# Antibody mutations against a Bradyrhizobium NepR domain protein

The target was an anti-sigma factor NepR domain-containing protein from Bradyrhizobium.

Target sequence, possibly a single domain: MNQDDDHELEEMFVGEMTEGYLDGRKEDSPEPSANRSQSYCHGFANGRDDLAKSPRLPAFMLRILAELAIKEDVRKLRAGRLH

Starting antibody Fv, numbered sequentially along each chain: VH: QVQLVQSGAEVKKPGASVKVSCKASGYTNIIYLINWVRQATGQGLEWMGWMLPALGRTGYAQKFQGRVTMTRNTSISTAYMELSSLRSEDTAVYYCARFDLLKLLYGIDYSDVWGQGTTVTVSS VL: QSVLTQPPSVSAAPGQKVTISCSGSSSNIGAYGVYWYQQLPGTAPKLLIYSNNKRPSGIPDRFSGSKSGTSATLGITGLQTGDEADYYCGTFEDGDDFIVVFGGGTKLTVL

The two are predicted to dock like this:
Amino acid sequence: MNQDDDHELEEMFVGEMTEGYLDGRKEDSPEPSANRSQSYCHGFANGRDDLAKSPRLPAFMLRILAELAIKEDVRKLRAGRLH
Amino acid sequence: QVQLVQSGAEVKKPGASVKVSCKASGYTNIIYLINWVRQATGQGLEWMGWMLPALGRTGYAQKFQGRVTMTRNTSISTAYMELSSLRSEDTAVYYCARFDLLKLLYGIDYSDVWGQGTTVTVSS
Amino acid sequence: QSVLTQPPSVSAAPGQKVTISCSGSSSNIGAYGVYWYQQLPGTAPKLLIYSNNKRPSGIPDRFSGSKSGTSATLGITGLQTGDEADYYCGTFEDGDDFIVVFGGGTKLTVL
């Protein structure tokens, strides 16, 4: 897999993180199932924190973890594609 | 069950360096934060800095900036803290602590894991 | 000087209740969740409370936590002699970095 494929996959998981955030902002959304990507779950947690106005971690660390969540989701998806 | 096993006690002279290891055993996920915290005899906990092994990123408390280096060797699940230019006031127990960031952000249950501590004595 | 202020000691009899306070500022306790640690003599700290009032699995419900404004409180009921330990509060500091801050610790004596 090349660098261009990684960029495309990363954009997809940014989209999942955004979906998670919007769902987390809604009081009635269920907690993420085990099937959801780490990117979705990161976004959902941020949405919950914003809804409650109670951040769990400083913004500096949340940005690093967002980056790591996307990279991990790309890694897992690439590993599954090779099978 | 995750355990953190630290290297043994060290006796150093002023001006020397010490490197403390922290080896994870048992099951571990790859997204966790290692913090280093020290405690002089009869004193409180003093945070020294963090390391994110997955990315090799670090941050150091201002007091230790320029004297501390945190590294890792992922192939043996080991983190390291090296403190240079030792002084008598660096005599303390040094702990590593693993914070499971995924459980902290996403989970409904959280706990951390601490190493047993490494005593470093700096004396002339 | 620790960033967070705790009383140096508290005491109570077995079976009684005790509270331990932790005072900070808007940039730490006022911004982020508070963590409480128990340190038994000669051992590493053990997490009792995270995110102000949540208990890890295995921590009995006689340990409780709360936060109001820039202050936090650890409550311990049904005191046992095995609760004699040092207790620390901790949280994050607001800023451009990831920073952890601790209180100075409180020694609990069970008389």

The target site comprised a helix bearing Cys41, His42 and Ala45, a loop from Pro55 to Pro58, and a largely hydrophobic helical stretch from Phe60 to Glu72. All structures and binding outcomes here were computed predictions, not measurements.

## Light-chain threonine in place of Asp97

This mutation lowered predicted affinity. Threonine rested against target Phe60, which aspartate had only grazed, but heavy-chain Leu33 and Trp50 lost target Met61, possibly outweighing the gain. The starting antibody remained the working design.

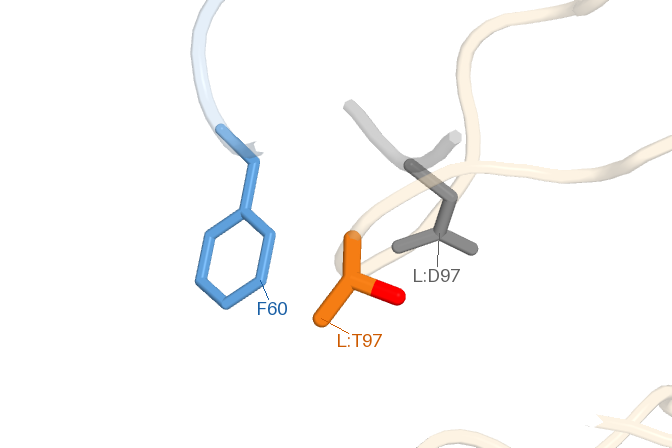
Light-chain threonine (orange) in place of Asp97 (gray), with target Phe60 (blue). In every panel, a dashed line is a polar contact in that particular model; the discussion ignores those that don't recur across predictions.

## Heavy-chain isoleucine in place of Leu104 and methionine of Leu105; light-chain isoleucine in place of Ala31 and threonine of Asp97

Together, these mutations were predicted to benefit binding, and this became the working design. Heavy-chain Ile104 took over position 105's backbone hydrogen bond to target Arg56. Heavy-chain Met105 bonded backbone to backbone with target His42 and lay against Leu65, Leu68 and Ala69. Light-chain Ile31 covered target Pro55 more fully, while light-chain Thr97 made only glancing contact. Better hydrophobic fit was plausible, but no single mutation could be credited.

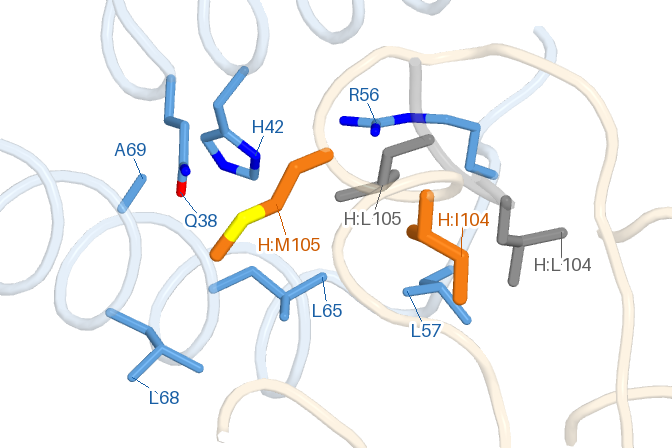
Heavy-chain Ile104 and Met105 overlaid on the earlier leucines, with target His42, Arg56 and Leu65.

## Heavy-chain tyrosine in place of Met105; light-chain alanine in place of Ile31

The pair greatly weakened the modelled interaction. Tyrosine hydrogen-bonded to target Asn46 and Arg56 but gave up the His42 backbone bond. Alanine scarcely reached target Pro55, and packing on Met61 thinned. The new polar bonds apparently could not repay those losses.

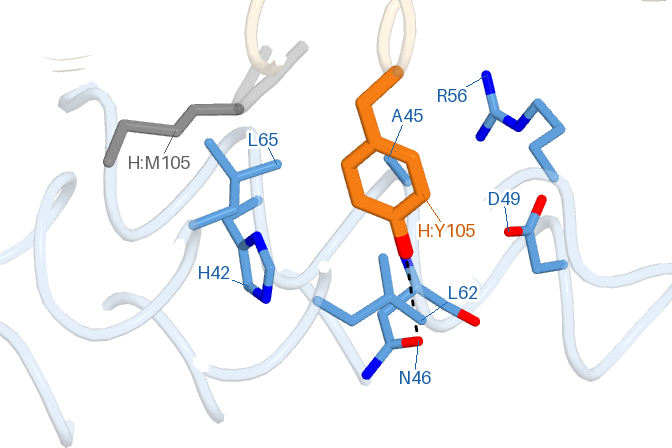
Heavy-chain Tyr105 overlaid on Met105, with target His42, Asn46 and Arg56.

## Heavy-chain tyrosine in place of Ile30, valine of Trp50, threonine of Arg57 and asparagine of Met105

These mutations sharply lowered predicted affinity. Heavy-chain Trp50 had covered target Phe60, Met61 and Ile64, and heavy-chain Arg57 had formed a salt bridge with target Glu67. Their smaller replacements held no lasting contact, nor did the asparagine, so lost packing and charge pairing probably contributed. Heavy-chain position 30 was disengaged in both designs.

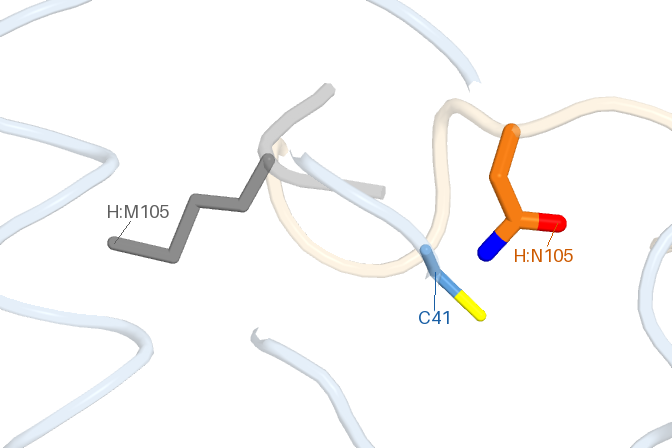
Heavy-chain Asn105 overlaid on Met105, with target Cys41.

## Heavy-chain asparagine in place of Ile31 and leucines of Ile104 and Met105; light-chain aspartate in place of Ile31

This combination was predicted to be highly detrimental to binding. Asparagine loosened contact with target Leu68 and lost Glu72, while aspartate only brushed Pro55, consistent with polar groups suiting nonpolar patches poorly. With the leucines restored, the backbone bond to target His42 disappeared.

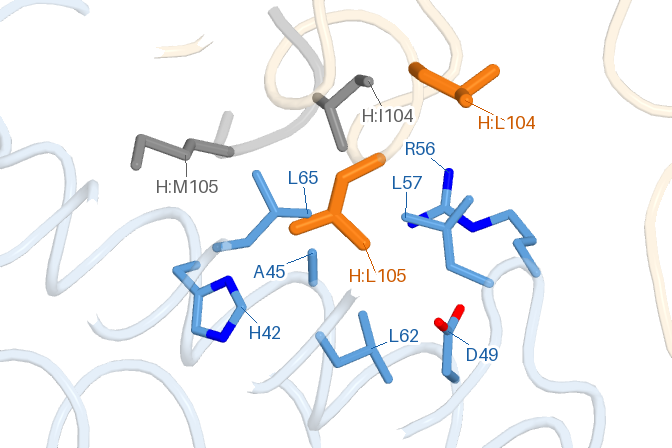
Heavy-chain Leu104 and Leu105 overlaid on Ile104 and Met105, with target His42, Arg56 and Leu57.

## Heavy-chain leucine in place of Ile30 and lysine of Leu55

The pair weakened the modelled interaction. Lysine kept contact with target Leu68 and formed a salt bridge to Glu67, but heavy-chain Arg57 lost its own bridge there and heavy-chain Trp50 lost target Ile64. One charge pair seemingly displaced another at a cost in packing. The new leucine stayed disengaged.

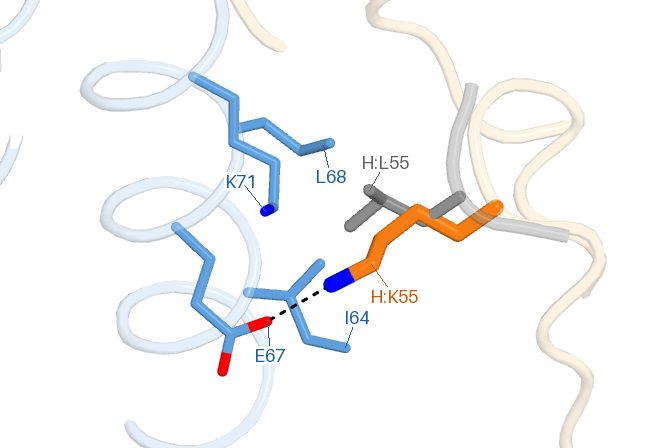
Heavy-chain lysine in place of Leu55, with target Glu67 and Leu68.

## Heavy-chain valine in place of Leu33 and methionine of Leu55; light-chain lysine in place of Tyr32 and proline of Phe92

Predicted affinity fell steeply. The design could not be placed reliably on the target, so its contacts were unknown. Removing the light-chain rings that had covered target Leu57 and Pro58 was one possible cause.

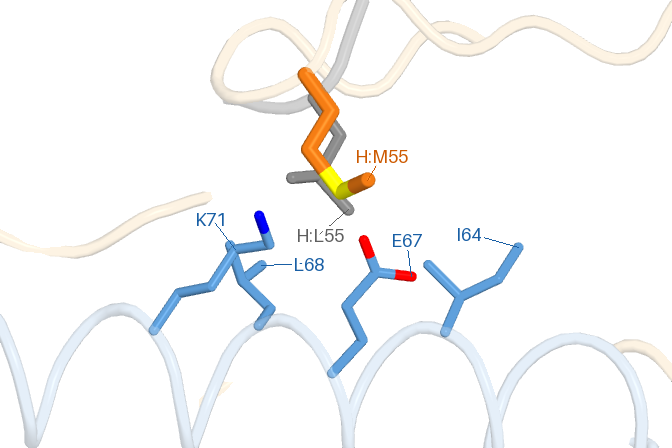
Heavy-chain methionine in place of Leu55, laid onto the earlier pose, with target Glu67 and Leu68.

## Heavy-chain leucine in place of Ile31 and tyrosine of Met105

Applied to the working design, these mutations were predicted to harm binding. Leucine kept target Leu68 but lost Glu72. Tyrosine met target His42, Ala45, Arg56 and Leu62 while abandoning Leu65, Leu68 and Ala69. Its rigid ring may have fitted less well than flexible methionine.

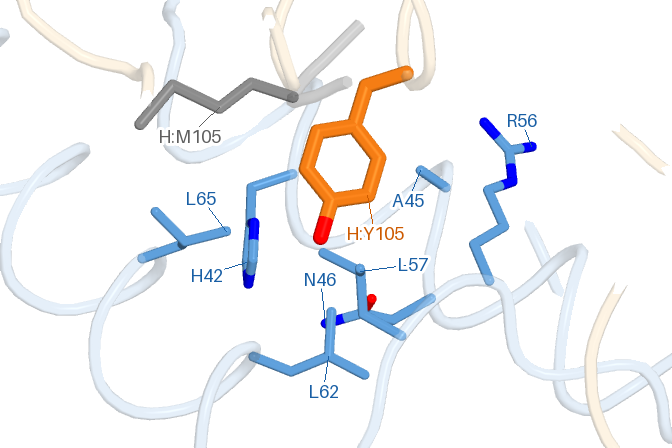
Heavy-chain Tyr105 overlaid on Met105, with target His42, Ala45 and Leu62.

## Heavy-chain glutamate in place of Leu102

This mutation strengthened the modelled interaction and entered the working design. Both side chains only skimmed target Gln38, so direct contact did not explain the gain. Heavy-chain Met105 newly packed against target His42, suggesting an indirect adjustment of the binder's loop.

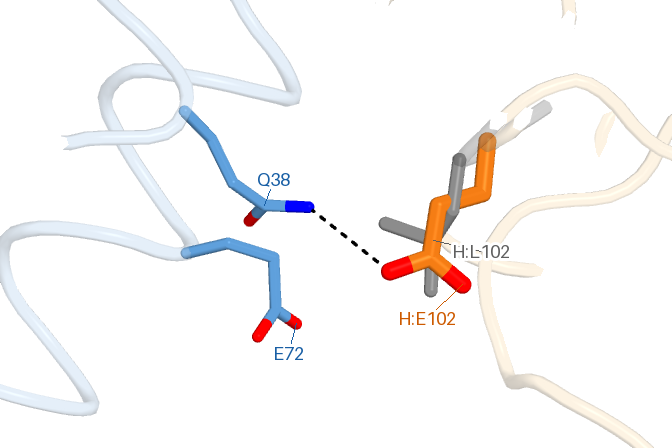
Heavy-chain glutamate in place of Leu102, with target Gln38 and Glu72.

## Heavy-chain tyrosine in place of Ile31 and serine of Ala54

The pair left predicted affinity about unchanged and was not kept. Where isoleucine had by now made only faint contact, tyrosine hydrogen-bonded to target Gln38 and lay against Leu65 and Leu68. Serine, like alanine, grazed target Leu68. The added contacts brought no evident benefit.

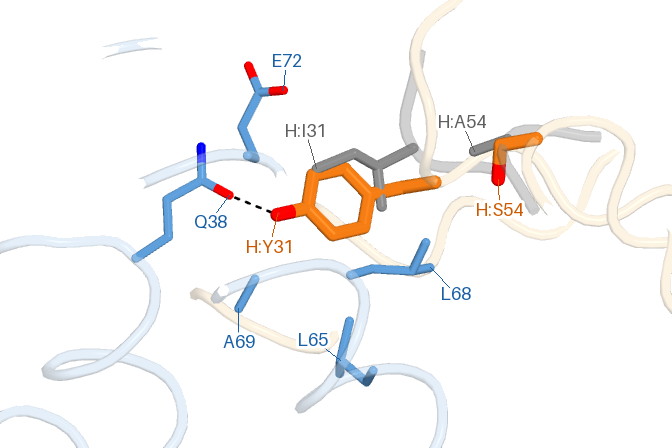
Heavy-chain tyrosine in place of Ile31 and serine of Ala54, with target Gln38, Leu65 and Leu68.

## Heavy-chain leucine in place of Ile104; light-chain alanine in place of Ile31

These reversions were predicted to be strongly detrimental to binding. Leucine retained target Leu57 but lost Arg56, alanine hardly reached Pro55, and packing on Met61 diminished. Because heavy-chain Met105 remained, one or both isoleucines evidently mattered in their own right.

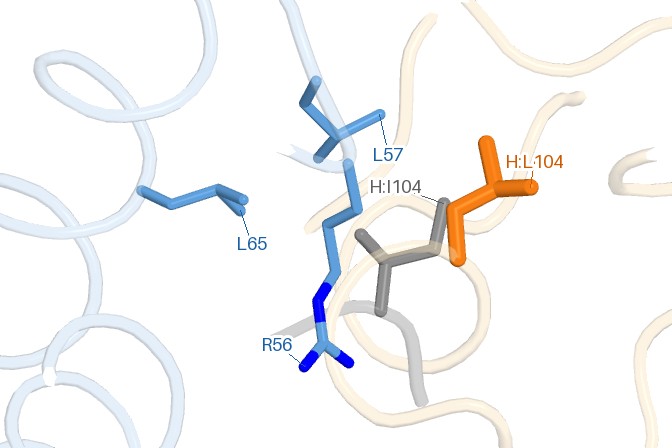
Heavy-chain leucine in place of Ile104, with target Arg56 and Leu57.

## Heavy-chain valine in place of Ile31, isoleucine of Trp50 and tyrosine of Ile104; light-chain asparagine in place of Tyr32

This set greatly weakened the predicted interaction, and no dependable complex emerged. Losing aromatic cover over the target's loop and helix, or crowding near its Leu57, might have been responsible.

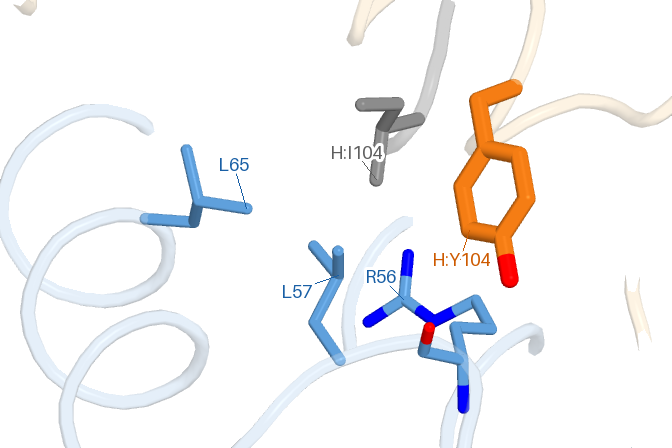
Heavy-chain tyrosine in place of Ile104, with target Arg56, Leu57 and Leu65.

## Heavy-chain tyrosine in place of Ile31 and aspartate of Tyr32

These mutations raised predicted affinity and joined the working design. The new tyrosine settled against target Leu65 and Leu68, while heavy-chain position 32 had no stable contact before or after. Heavy-chain Leu101 gained target Leu57 and Met61, heavy-chain Met105 shifted from target His42 and Ala69 toward Leu57, and heavy-chain Ile104 lost its bond to target Arg56. Since the same tyrosine had brought no gain earlier, aspartate may have helped indirectly.

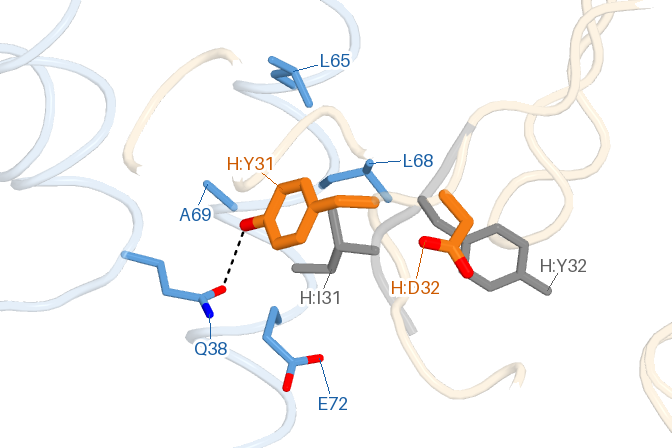
Heavy-chain tyrosine in place of Ile31 and aspartate of Tyr32, with target Leu65 and Leu68.

## Heavy-chain tyrosine in place of Trp50 and histidine of Tyr106

This pair was predicted to impair binding. Tyrosine kept target Met61 but lost Phe60 and Ile64. Histidine kept target Cys41 but lost Ala45 and His42, hydrogen bond included. The smaller rings probably spanned too little surface.

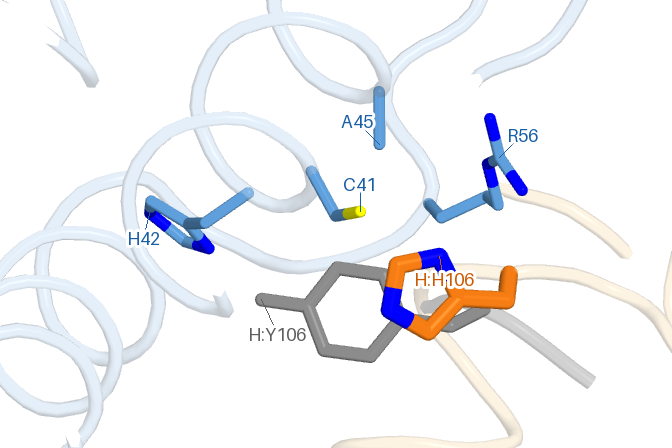
Heavy-chain histidine in place of Tyr106, with target Cys41, His42 and Ala45.

## Heavy-chain valine in place of Ile108

This mutation left the modelled interaction essentially alone and was not kept. Neither residue engaged the target consistently, which probably made the lost carbon unimportant.

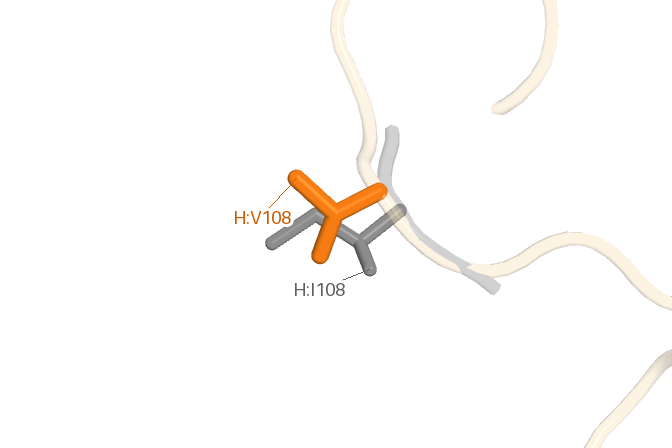
Heavy-chain valine in place of Ile108, with no target residue close enough to draw.

## Heavy-chain serine in place of Ala54

Serine kept predicted affinity about the same, and the working design stood. Both residues merely brushed target Leu68, and the added hydroxyl found no target partner.

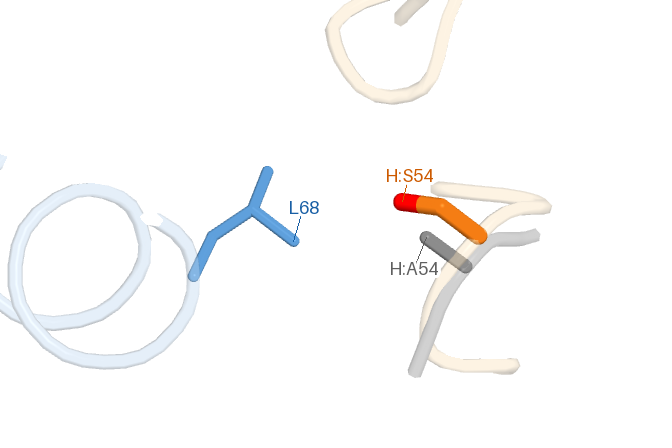
Heavy-chain serine in place of Ala54, with target Leu68.

## Heavy-chain isoleucine in place of Tyr31, phenylalanine of Met105 and asparagine of Asp109; light-chain lysine in place of Ile31

These mutations were predicted to be very detrimental to binding. Methionine had by now contacted target Ala45, Leu57, Leu62 and Leu65, with a backbone bond to Arg56. Phenylalanine kept only Leu65 of these, moving toward target Gln38, His42 and Ala69. Isoleucine lost target Leu65, lysine still met Pro55, and asparagine stayed disengaged. A looser hold on the target's loop may have contributed.

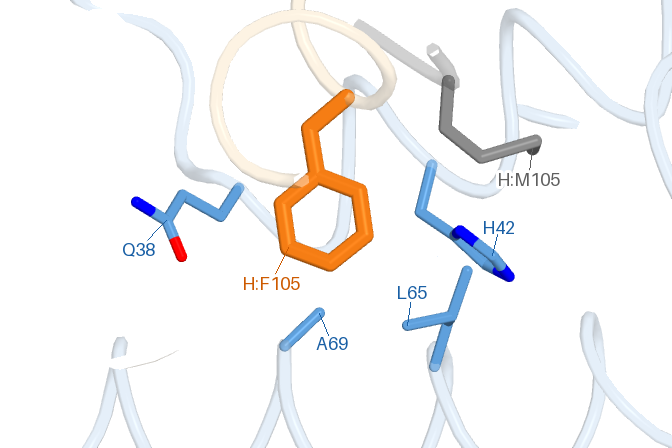
Heavy-chain Phe105 overlaid on Met105, with target Gln38, His42, Leu65 and Ala69.

## The resulting design

The best design was predicted to bind far better than the start. It carried heavy-chain Tyr31, Asp32, Glu102, Ile104 and Met105, with light-chain Ile31 and Thr97.

Final sequence: VH: QVQLVQSGAEVKKPGASVKVSCKASGYTNIYDLINWVRQATGQGLEWMGWMLPALGRTGYAQKFQGRVTMTRNTSISTAYMELSSLRSEDTAVYYCARFDLEKIMYGIDYSDVWGQGTTVTVSS VL: QSVLTQPPSVSAAPGQKVTISCSGSSSNIGIYGVYWYQQLPGTAPKLLIYSNNKRPSGIPDRFSGSKSGTSATLGITGLQTGDEADYYCGTFEDGDTFIVVFGGGTKLTVL

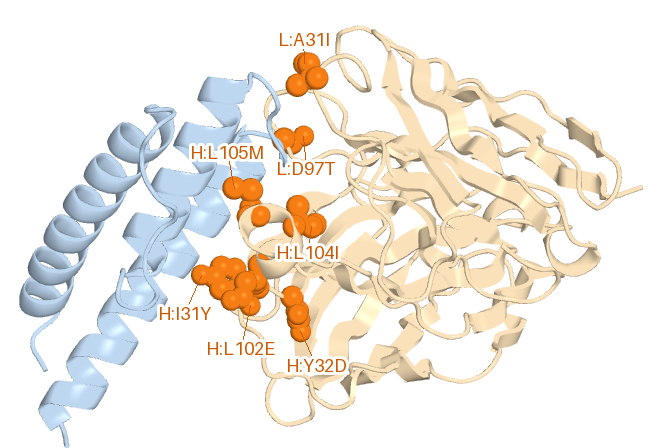
The final complex, with the target pale blue, the binder pale orange and mutated side chains as orange spheres.

## What the target wanted

The predictions favored broad hydrophobic cover with a few polar anchors. In the heavy chain, that meant large aromatics at 50 and 106, leucines at 33 and 101 over target Met61, tyrosine at 31 and leucine at 55 over target Leu68, and arginine at 57 opposite target Glu67. The target's loop suited branched heavy-chain Ile104 and flexible Met105, alongside nonpolar light-chain Ile31 and aromatic light-chain Tyr32, Phe92 and Phe98. Acidic residues were favored at the margins, at heavy-chain 102 and, together with Tyr31, at heavy-chain 32.

Most of these preferences were inferred from combined mutations. With that caveat, the predictions argued against rings at heavy-chain 105, smaller residues in place of the interface aromatics, a competing positive charge at heavy-chain 55, and small or charged side chains at light-chain 31.